Interviewer: Which surface of 6-carboxy-5,6,7,8-tetrahydropterin synthase, here from Acidobacteriota, does this binder cover?

Designer: Mostly a strand near the target's C-terminal end, plus parts of two helices and nearby loops. The binder, a 77-residue minibinder, lays its own last strand along that target strand and sets its first helix against the helices and loops. The structures and the outcomes are all computed: any change in binding I describe is a prediction, not a measurement.

Interviewer: Here are the sequences we start from.
Target: MTRRYQFAASHRLHSDQLSAEENRSLYGKCNNPYGHGHNYVVEVSVRGPVDEATGRTVDIVLLDELVRREVVQPFDHRNLNAEVDAFTKAVATSENLGFEICRRLKRNWKEVFPGEWPKLEKIRIGETARNIFEVGADEIE
Starting binder: MQIFEATVKNPDGRVIRILAKKEKNKYSFEIEDGGTKKELEIKTDLSAQAVVKLVLKKLGLDPDDFDFSFDFKNLSQ

The predicted pose of the binder on its target:
Amino acid sequence: MTRRYQFAASHRLHSDQLSAEENRSLYGKCNNPYGHGHNYVVEVSVRGPVDEATGRTVDIVLLDELVRREVVQPFDHRNLNAEVDAFTKAVATSENLGFEICRRLKRNWKEVFPGEWPKLEKIRIGETARNIFEVGADEIE
Amino acid sequence: MQIFEATVKNPDGRVIRILAKKEKNKYSFEIEDGGTKKELEIKTDLSAQAVVKLVLKKLGLDPDDFDFSFDFKNLSQ
């Protein structure tokens, strides 16, 4: 079962390993020193047995509340480099954002879903239809 | 070691599949473009998206022509 969420955030993609010309060539508009905004689409996939009463693998109200609290509200309308602690040491790339989202959901999962089921399966994040990043929950600590 | 598969596609339907393995600051790539297979290594700390753009440039291709899809595996170090 997959739920979709959206938020808008700004970031700068920059590597000190590259010249200014190389940074502009690789990151394009995302290398803008004043930041660059994206509308991110996050798909959260959850697995578990289907509840016969609801026909669903997860309590959607609980899942949505968790994702809004840990992901959407902290990132929405934020500059990821300046306002999100996870990106003080890591480049705010879409893959790193996906990894951080996965970590946040995993850290809080058992407080919201204390049983064996449901389980977080994977995160898929895109900043545009052209750049899609996917990571399984079991691939992240 | 980090492993990812990147699938890059252009509007003409060309599909290039890239299997990447990263250890420390070195990427090893296995690249499949049509029926042609290539291998290369790049020593860098760049992110997965940035290094795949470099791979495309080394192949004589414009990264801006492609859509990117990444599947990340084995991210525990």
What holds the two together in the model?

Designer: In the binder's strand 5, F68, F70 and F72 make backbone hydrogen bonds with the target's R130, I132 and E134. The F70 side chain rests on the target's F133, while F72 reaches E95, F99, F133 and V135. The binder's D67 forms a salt bridge with the target's R130. On the helix side, the binder's A50 meets Y27 and K53 meets L26. This design is the first reference, and a variant replaces it only if it ranks better.

Interviewer: Start with D45E, in the loop before the binder's helix 1. Does it leave predicted binding unchanged?

Designer: Yes, essentially unchanged, so the reference stays. D45 holds the target's Q17 through both its backbone and its side chain. E45 keeps the backbone bond and still lies against Q17, but the side-chain bond is gone. The binder's S47 picks up contact with the target's T93. Glutamate has the same charge and is only slightly longer, which probably explains the small effect.

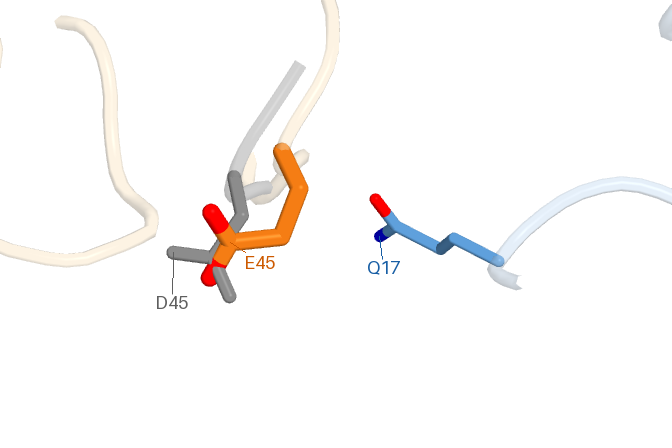
D45E beside the target's Q17, with the old side chain in gray, the new one in orange and the target in blue. Each close-up shows one of several predicted models, with close polar atoms joined by dashes; only those that persist from model to model count as bonds in the text.

Interviewer: Next is F70L, in the middle of the binder's strand 5. Does the variant retain less predicted affinity than the reference?

Designer: Yes, it retains less, and the reference stands. F70 pairs through its backbone with the target's I132 and E134 and sets its ring on F133. The model can't place the leucine variant reliably, so there are no new contacts to compare. Leucine is still greasy but has no aromatic ring, and that loss against F133 may be the cost.

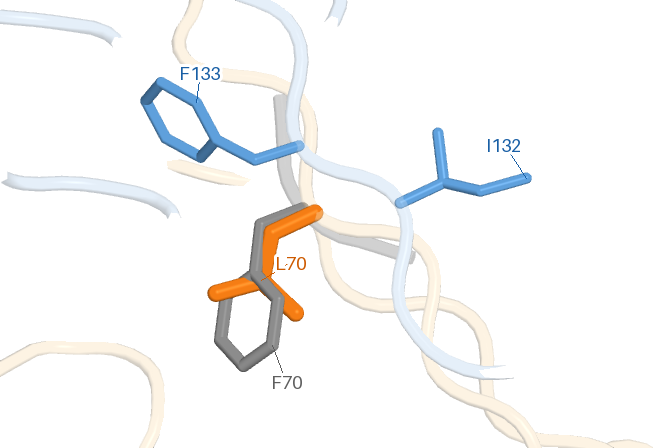
F70L near the target's I132 and F133.

Interviewer: And F66V, in the loop leading into strand 5? Does it hurt the binder's predicted binding?

Designer: Yes, badly, and it is not kept. F66 has one listed contact, a backbone hydrogen bond to the target's R130. With valine, the complex has no dependable predicted arrangement. The listed contact doesn't involve the side chain, so it doesn't explain the drop. The lost aromatic bulk may matter within the binder itself.

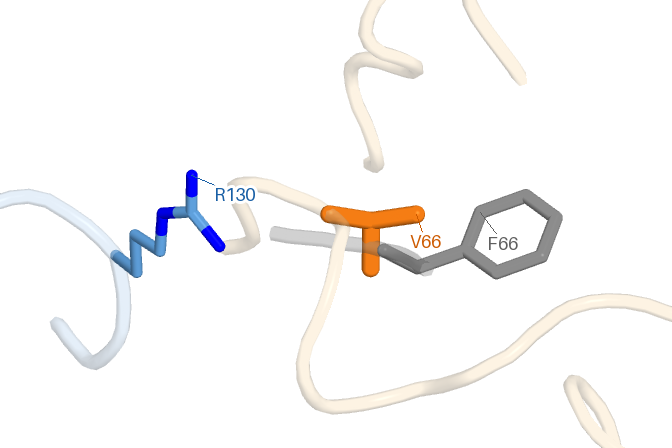
F66V near the target's R130.

Interviewer: In the same loop, would the D64A variant be preferred over the reference for engaging the target?

Designer: No; neither is predicted to bind better, and the reference stays. D64 bonds to the target's R130 through its backbone, and A64 makes the same bond. The binder's K73 also gains contact with E139. Since the contact at this position never used the side chain, trimming it probably costs little.

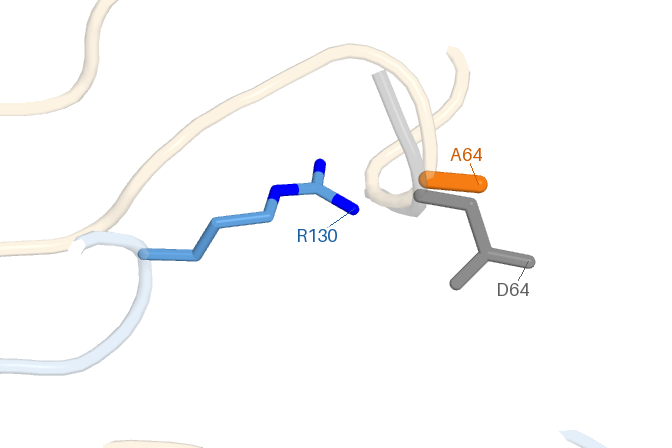
D64A beside the target's R130.

Interviewer: Would you be so kind as to tell me whether the S47H variant, just before helix 1, is predicted to bind more tightly or more loosely than the reference?

Designer: Neither; it is predicted to bind about as well, so the reference is unchanged. S47 only grazes the target's Y27, T93 and E95. H47 is larger and lies against V91 and T93. That is more contact on paper, but it brings no predicted gain, and the contacts don't say why.

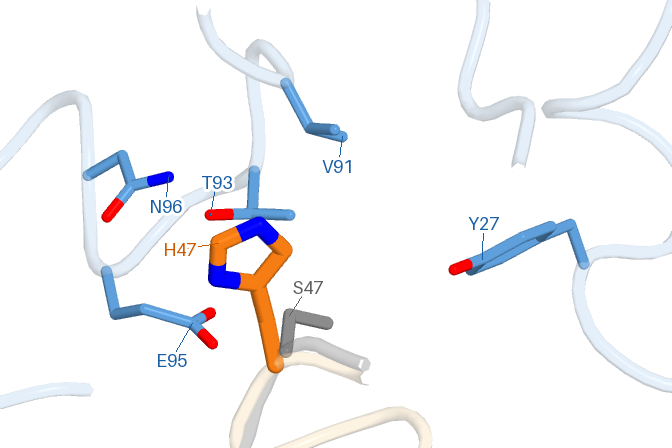
S47H among the target's Y27, V91, T93, E95 and N96.

Interviewer: Back in strand 5, is the F72P variant predicted to bind the target more strongly?

Designer: No, it appears to bind far more weakly, and it is dropped. F72 touches the target's E95, F99, F133 and V135 and pairs with E134 through its backbone. The proline variant gives no trustworthy pose. Proline removes the aromatic side chain and is poorly suited to backbone pairing in a strand, so both roles of F72 are probably compromised.

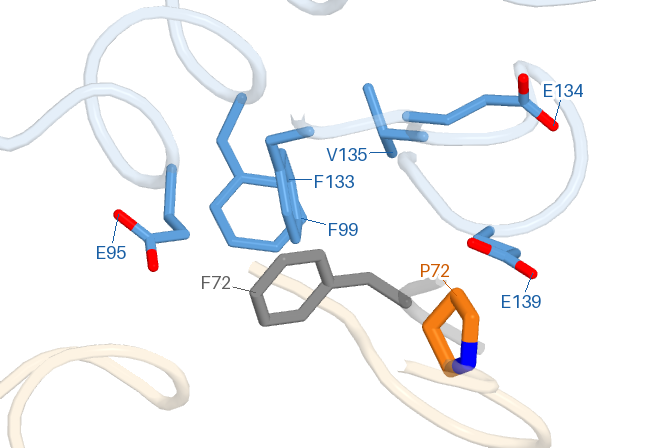
F72P near the target's E95, F99, F133, E134, V135 and E139.

Interviewer: Position 66 again, now as F66L. Does that leave predicted binding unchanged?

Designer: No, it goes down, though not as far as with valine, and the reference holds. The starting contact is the same backbone bond to the target's R130, and again the model doesn't settle on a reliable complex. Leucine and valine both lack the ring, so an aromatic residue seems to matter here, even though the contacts don't show why.

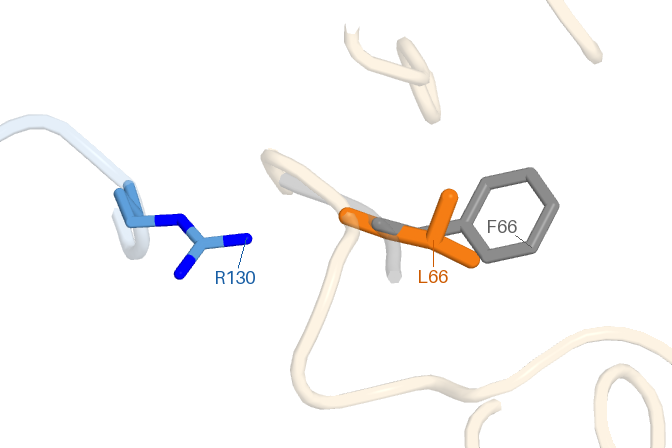
F66L near the target's R130.

Interviewer: Its neighbor, then: does the D65E variant retain less predicted affinity than the reference?

Designer: No, it retains about the same, and the reference carries on. D65 has only slight contact with the target's R130, and so does E65. K73 again gains contact with E139. The charge is kept and little was touching to begin with, so a flat result is unsurprising.

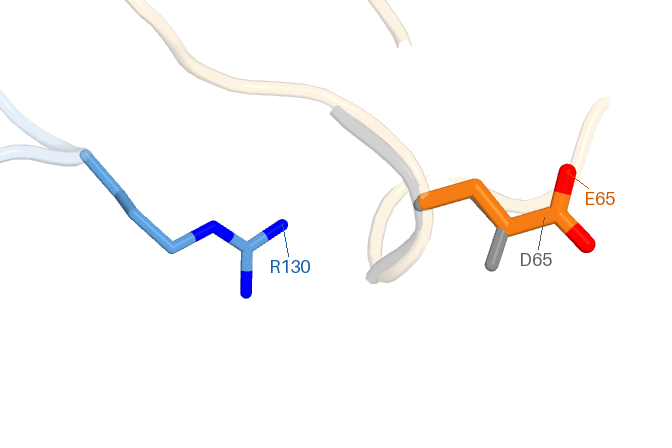
D65E near the target's R130.

Interviewer: Toward the end of strand 5 sits L75V. Does it hurt the binder's predicted binding?

Designer: No, it helps, and by a large margin, so L75V becomes the new reference. L75 scarcely meets the target's E139. V75 rests on F99 and I140, and its backbone pairs with E139 and E141. Nearby, the binder's K73 reaches E139, while S76 and Q77 reach R103. The one listed loss is Q49's bond to N131. Valine is smaller but still greasy, which may let this end of the strand settle against the target.

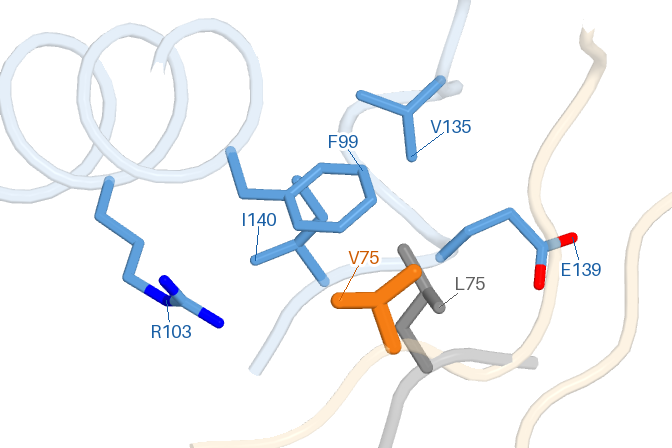
L75V with the target's F99, R103, V135, E139 and I140.

Interviewer: On that new reference, would an S69H variant, earlier in the same strand, be preferred for engaging the target?

Designer: Yes, it is predicted to bind better, so the reference now carries both L75V and S69H. S69 has little contact with the target's I132. H69 covers I132 and E134, and the binder's D71 also comes to rest on E134. The helix's Q49 loses its backbone bond to E95. A larger, aromatic side chain probably fills space that serine leaves open.

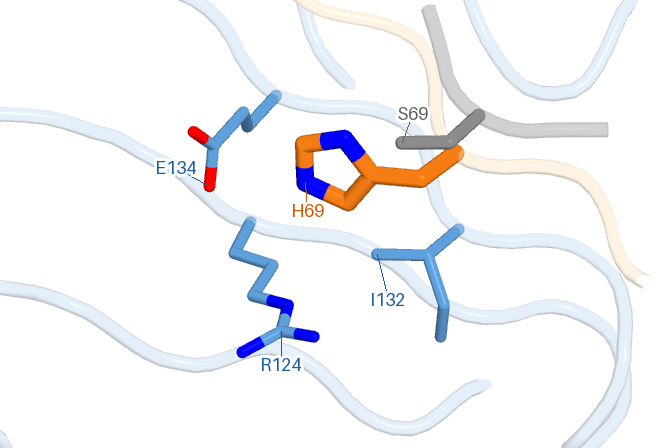
S69H beside the target's R124, I132 and E134.

Interviewer: Would you be so kind as to tell me whether L46F, in the loop before helix 1, is predicted to make this binder hold more tightly or more loosely than the reference?

Designer: Neither; it is predicted to hold about as well, and the reference stays. In the current reference L46 leans on the target's L26, and F46 does the same. The binder's A50 gains contact with L26 as well. One greasy side chain replaces another against a greasy partner, which likely accounts for the tie.

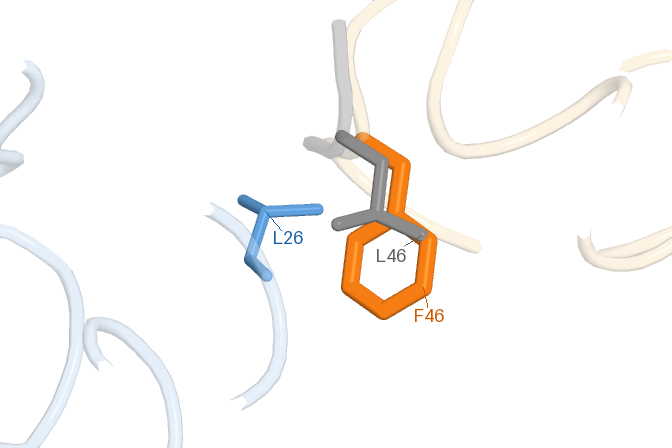
L46F against the target's L26.

Interviewer: Now the far end of the chain. Is the Q2E variant, in strand 1, predicted to bind the target more strongly?

Designer: No, it appears comparable, so nothing changes. Q2 lightly brushes the target's F99, and E2 has no lasting contact at all. Adding a negative charge seems to matter little where the side chain contributes so little.

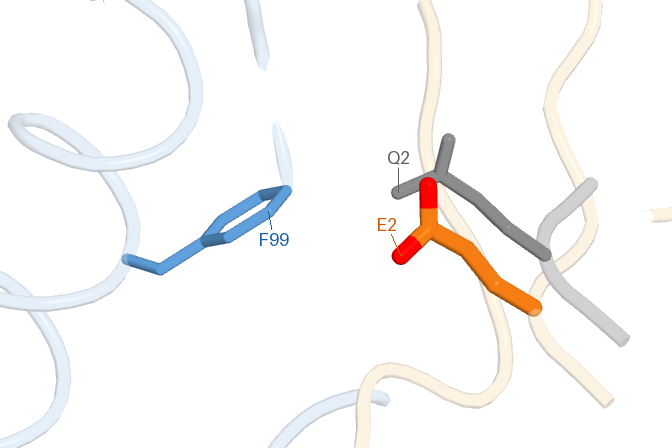
Q2E near the target's F99.

Interviewer: In helix 1 there is A48K. Does it leave predicted binding unchanged?

Designer: No, it goes down sharply, and the reference is kept. The backbone bond from position 48 to the target's E95 survives. The losses are in strand 5: D71 leaves E134, and the backbone pairing of N74 with E139 and V75 with E141 disappears. Lysine's positive charge should not offend E95, so its bulk is the likelier problem, but the contacts don't settle it.

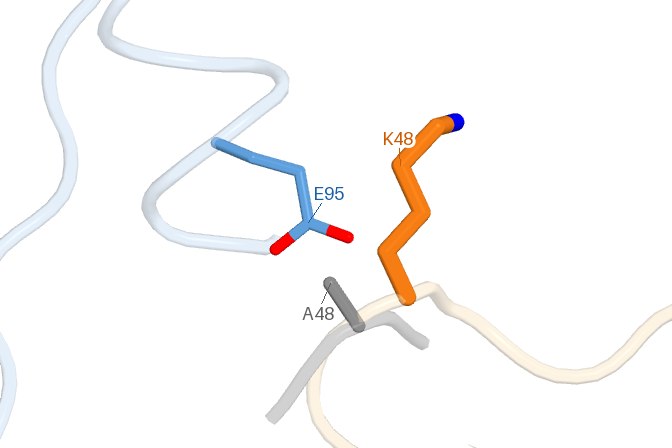
A48K beside the target's E95.

Interviewer: Then K73I, in strand 5. Does the variant retain less predicted affinity than the reference?

Designer: Yes, it retains less, and it is set aside. K73 lies against the target's E139, while I73 hardly meets it. N74 loses its backbone bonds to E139, and D71 loses its contact with E134. Isoleucine cannot offer the positive charge that suits an acidic neighbor, which may be part of the cost.

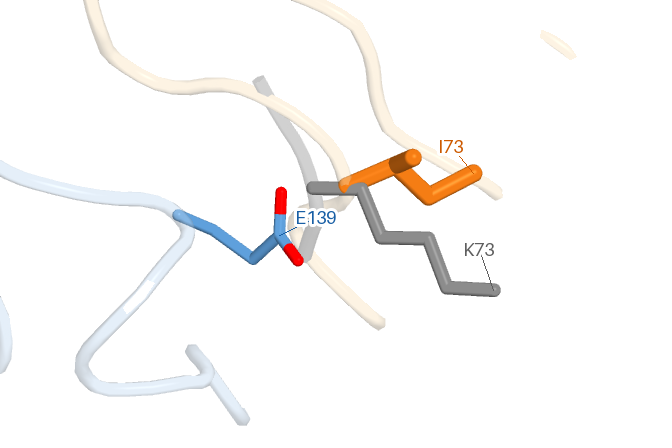
K73I beside the target's E139.

Interviewer: Position 70 returns as F70P. Does it hurt the binder's predicted binding?

Designer: Yes, severely, more than leucine did there, and the reference remains. F70 offers backbone pairing with the target's I132 and E134 and a ring on F133. The proline variant has no reliable pose of its own. Like leucine, proline lacks the ring, and it also fits strand pairing poorly, which may explain the larger drop.

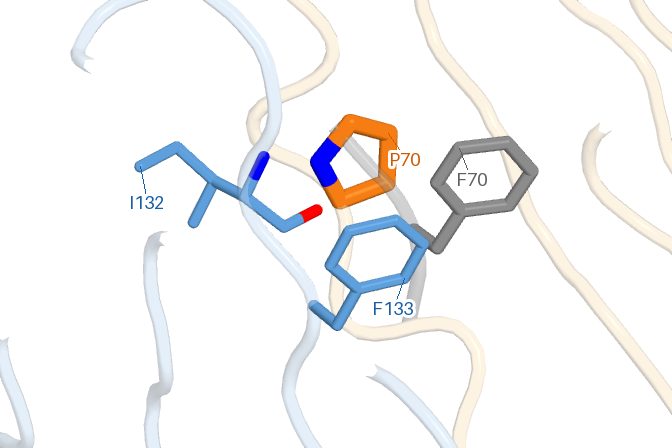
F70P, laid onto the earlier design's pose, near the target's I132 and F133.

Interviewer: Beside K73 is N74H. Would that variant be preferred over the reference for engaging the target?

Designer: Yes, it is predicted to bind better, so N74H is carried forward too. The contacts are mixed, though. N74 has backbone bonds to the target's E139, while H74 only skims E139 and E141. K73 loses E139 and L46 loses L26, but S47 gains T93, K53 gains L26 and S76 gains E141. Histidine can carry some positive charge near those acids, but that is a tentative reason at best.

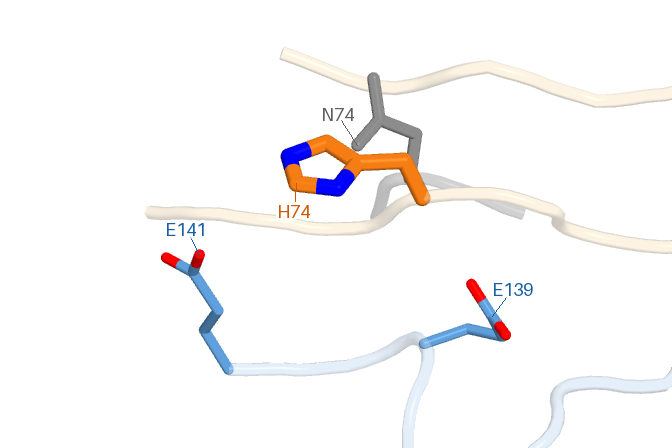
N74H near the target's E139 and E141.

Interviewer: So which design ends up on top?

Designer: The one combining L75V, S69H and N74H, predicted to bind far better than the start.
Final binder: MQIFEATVKNPDGRVIRILAKKEKNKYSFEIEDGGTKKELEIKTDLSAQAVVKLVLKKLGLDPDDFDFHFDFKHVSQ

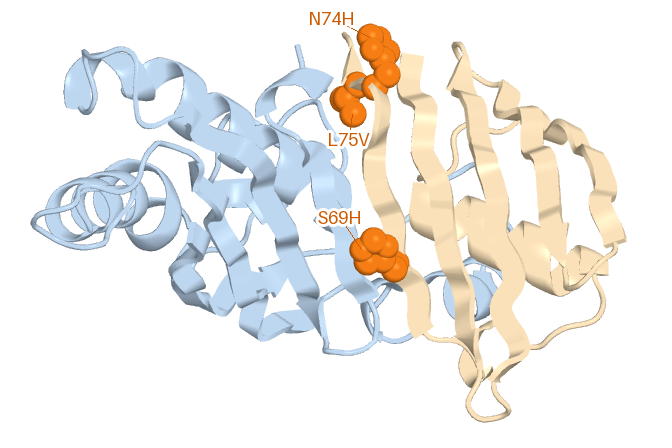
The whole final complex, with the target in pale blue, the binder in pale orange and the side chains that differ from the start as orange spheres.

Interviewer: What does this target want from a binder, then?

Designer: The predictions favor a strand that pairs along the target's 130–141 stretch, with aromatic residues at its core. At F70, both leucine and proline rank lower, and at F72 so does proline, which is best avoided at these paired positions. F66 should also stay aromatic, though its contacts don't show why. Position 75 favors a compact greasy valine against F99 and I140, and position 69 a histidine over I132 and E134. Histidine is also favored at 74, for less clear reasons.

Near the acidic E139, lysine at 73 is predicted to beat isoleucine, yet its contact there is absent from the final model, so hold that lesson loosely. In the helix, keep position 48 small, since lysine there is costly. The salt bridge from D67 to R130 persists in the final model but is untested. The changes tried at Q2, D45, L46, S47, D64 and D65 make little predicted difference, so those positions look more forgiving.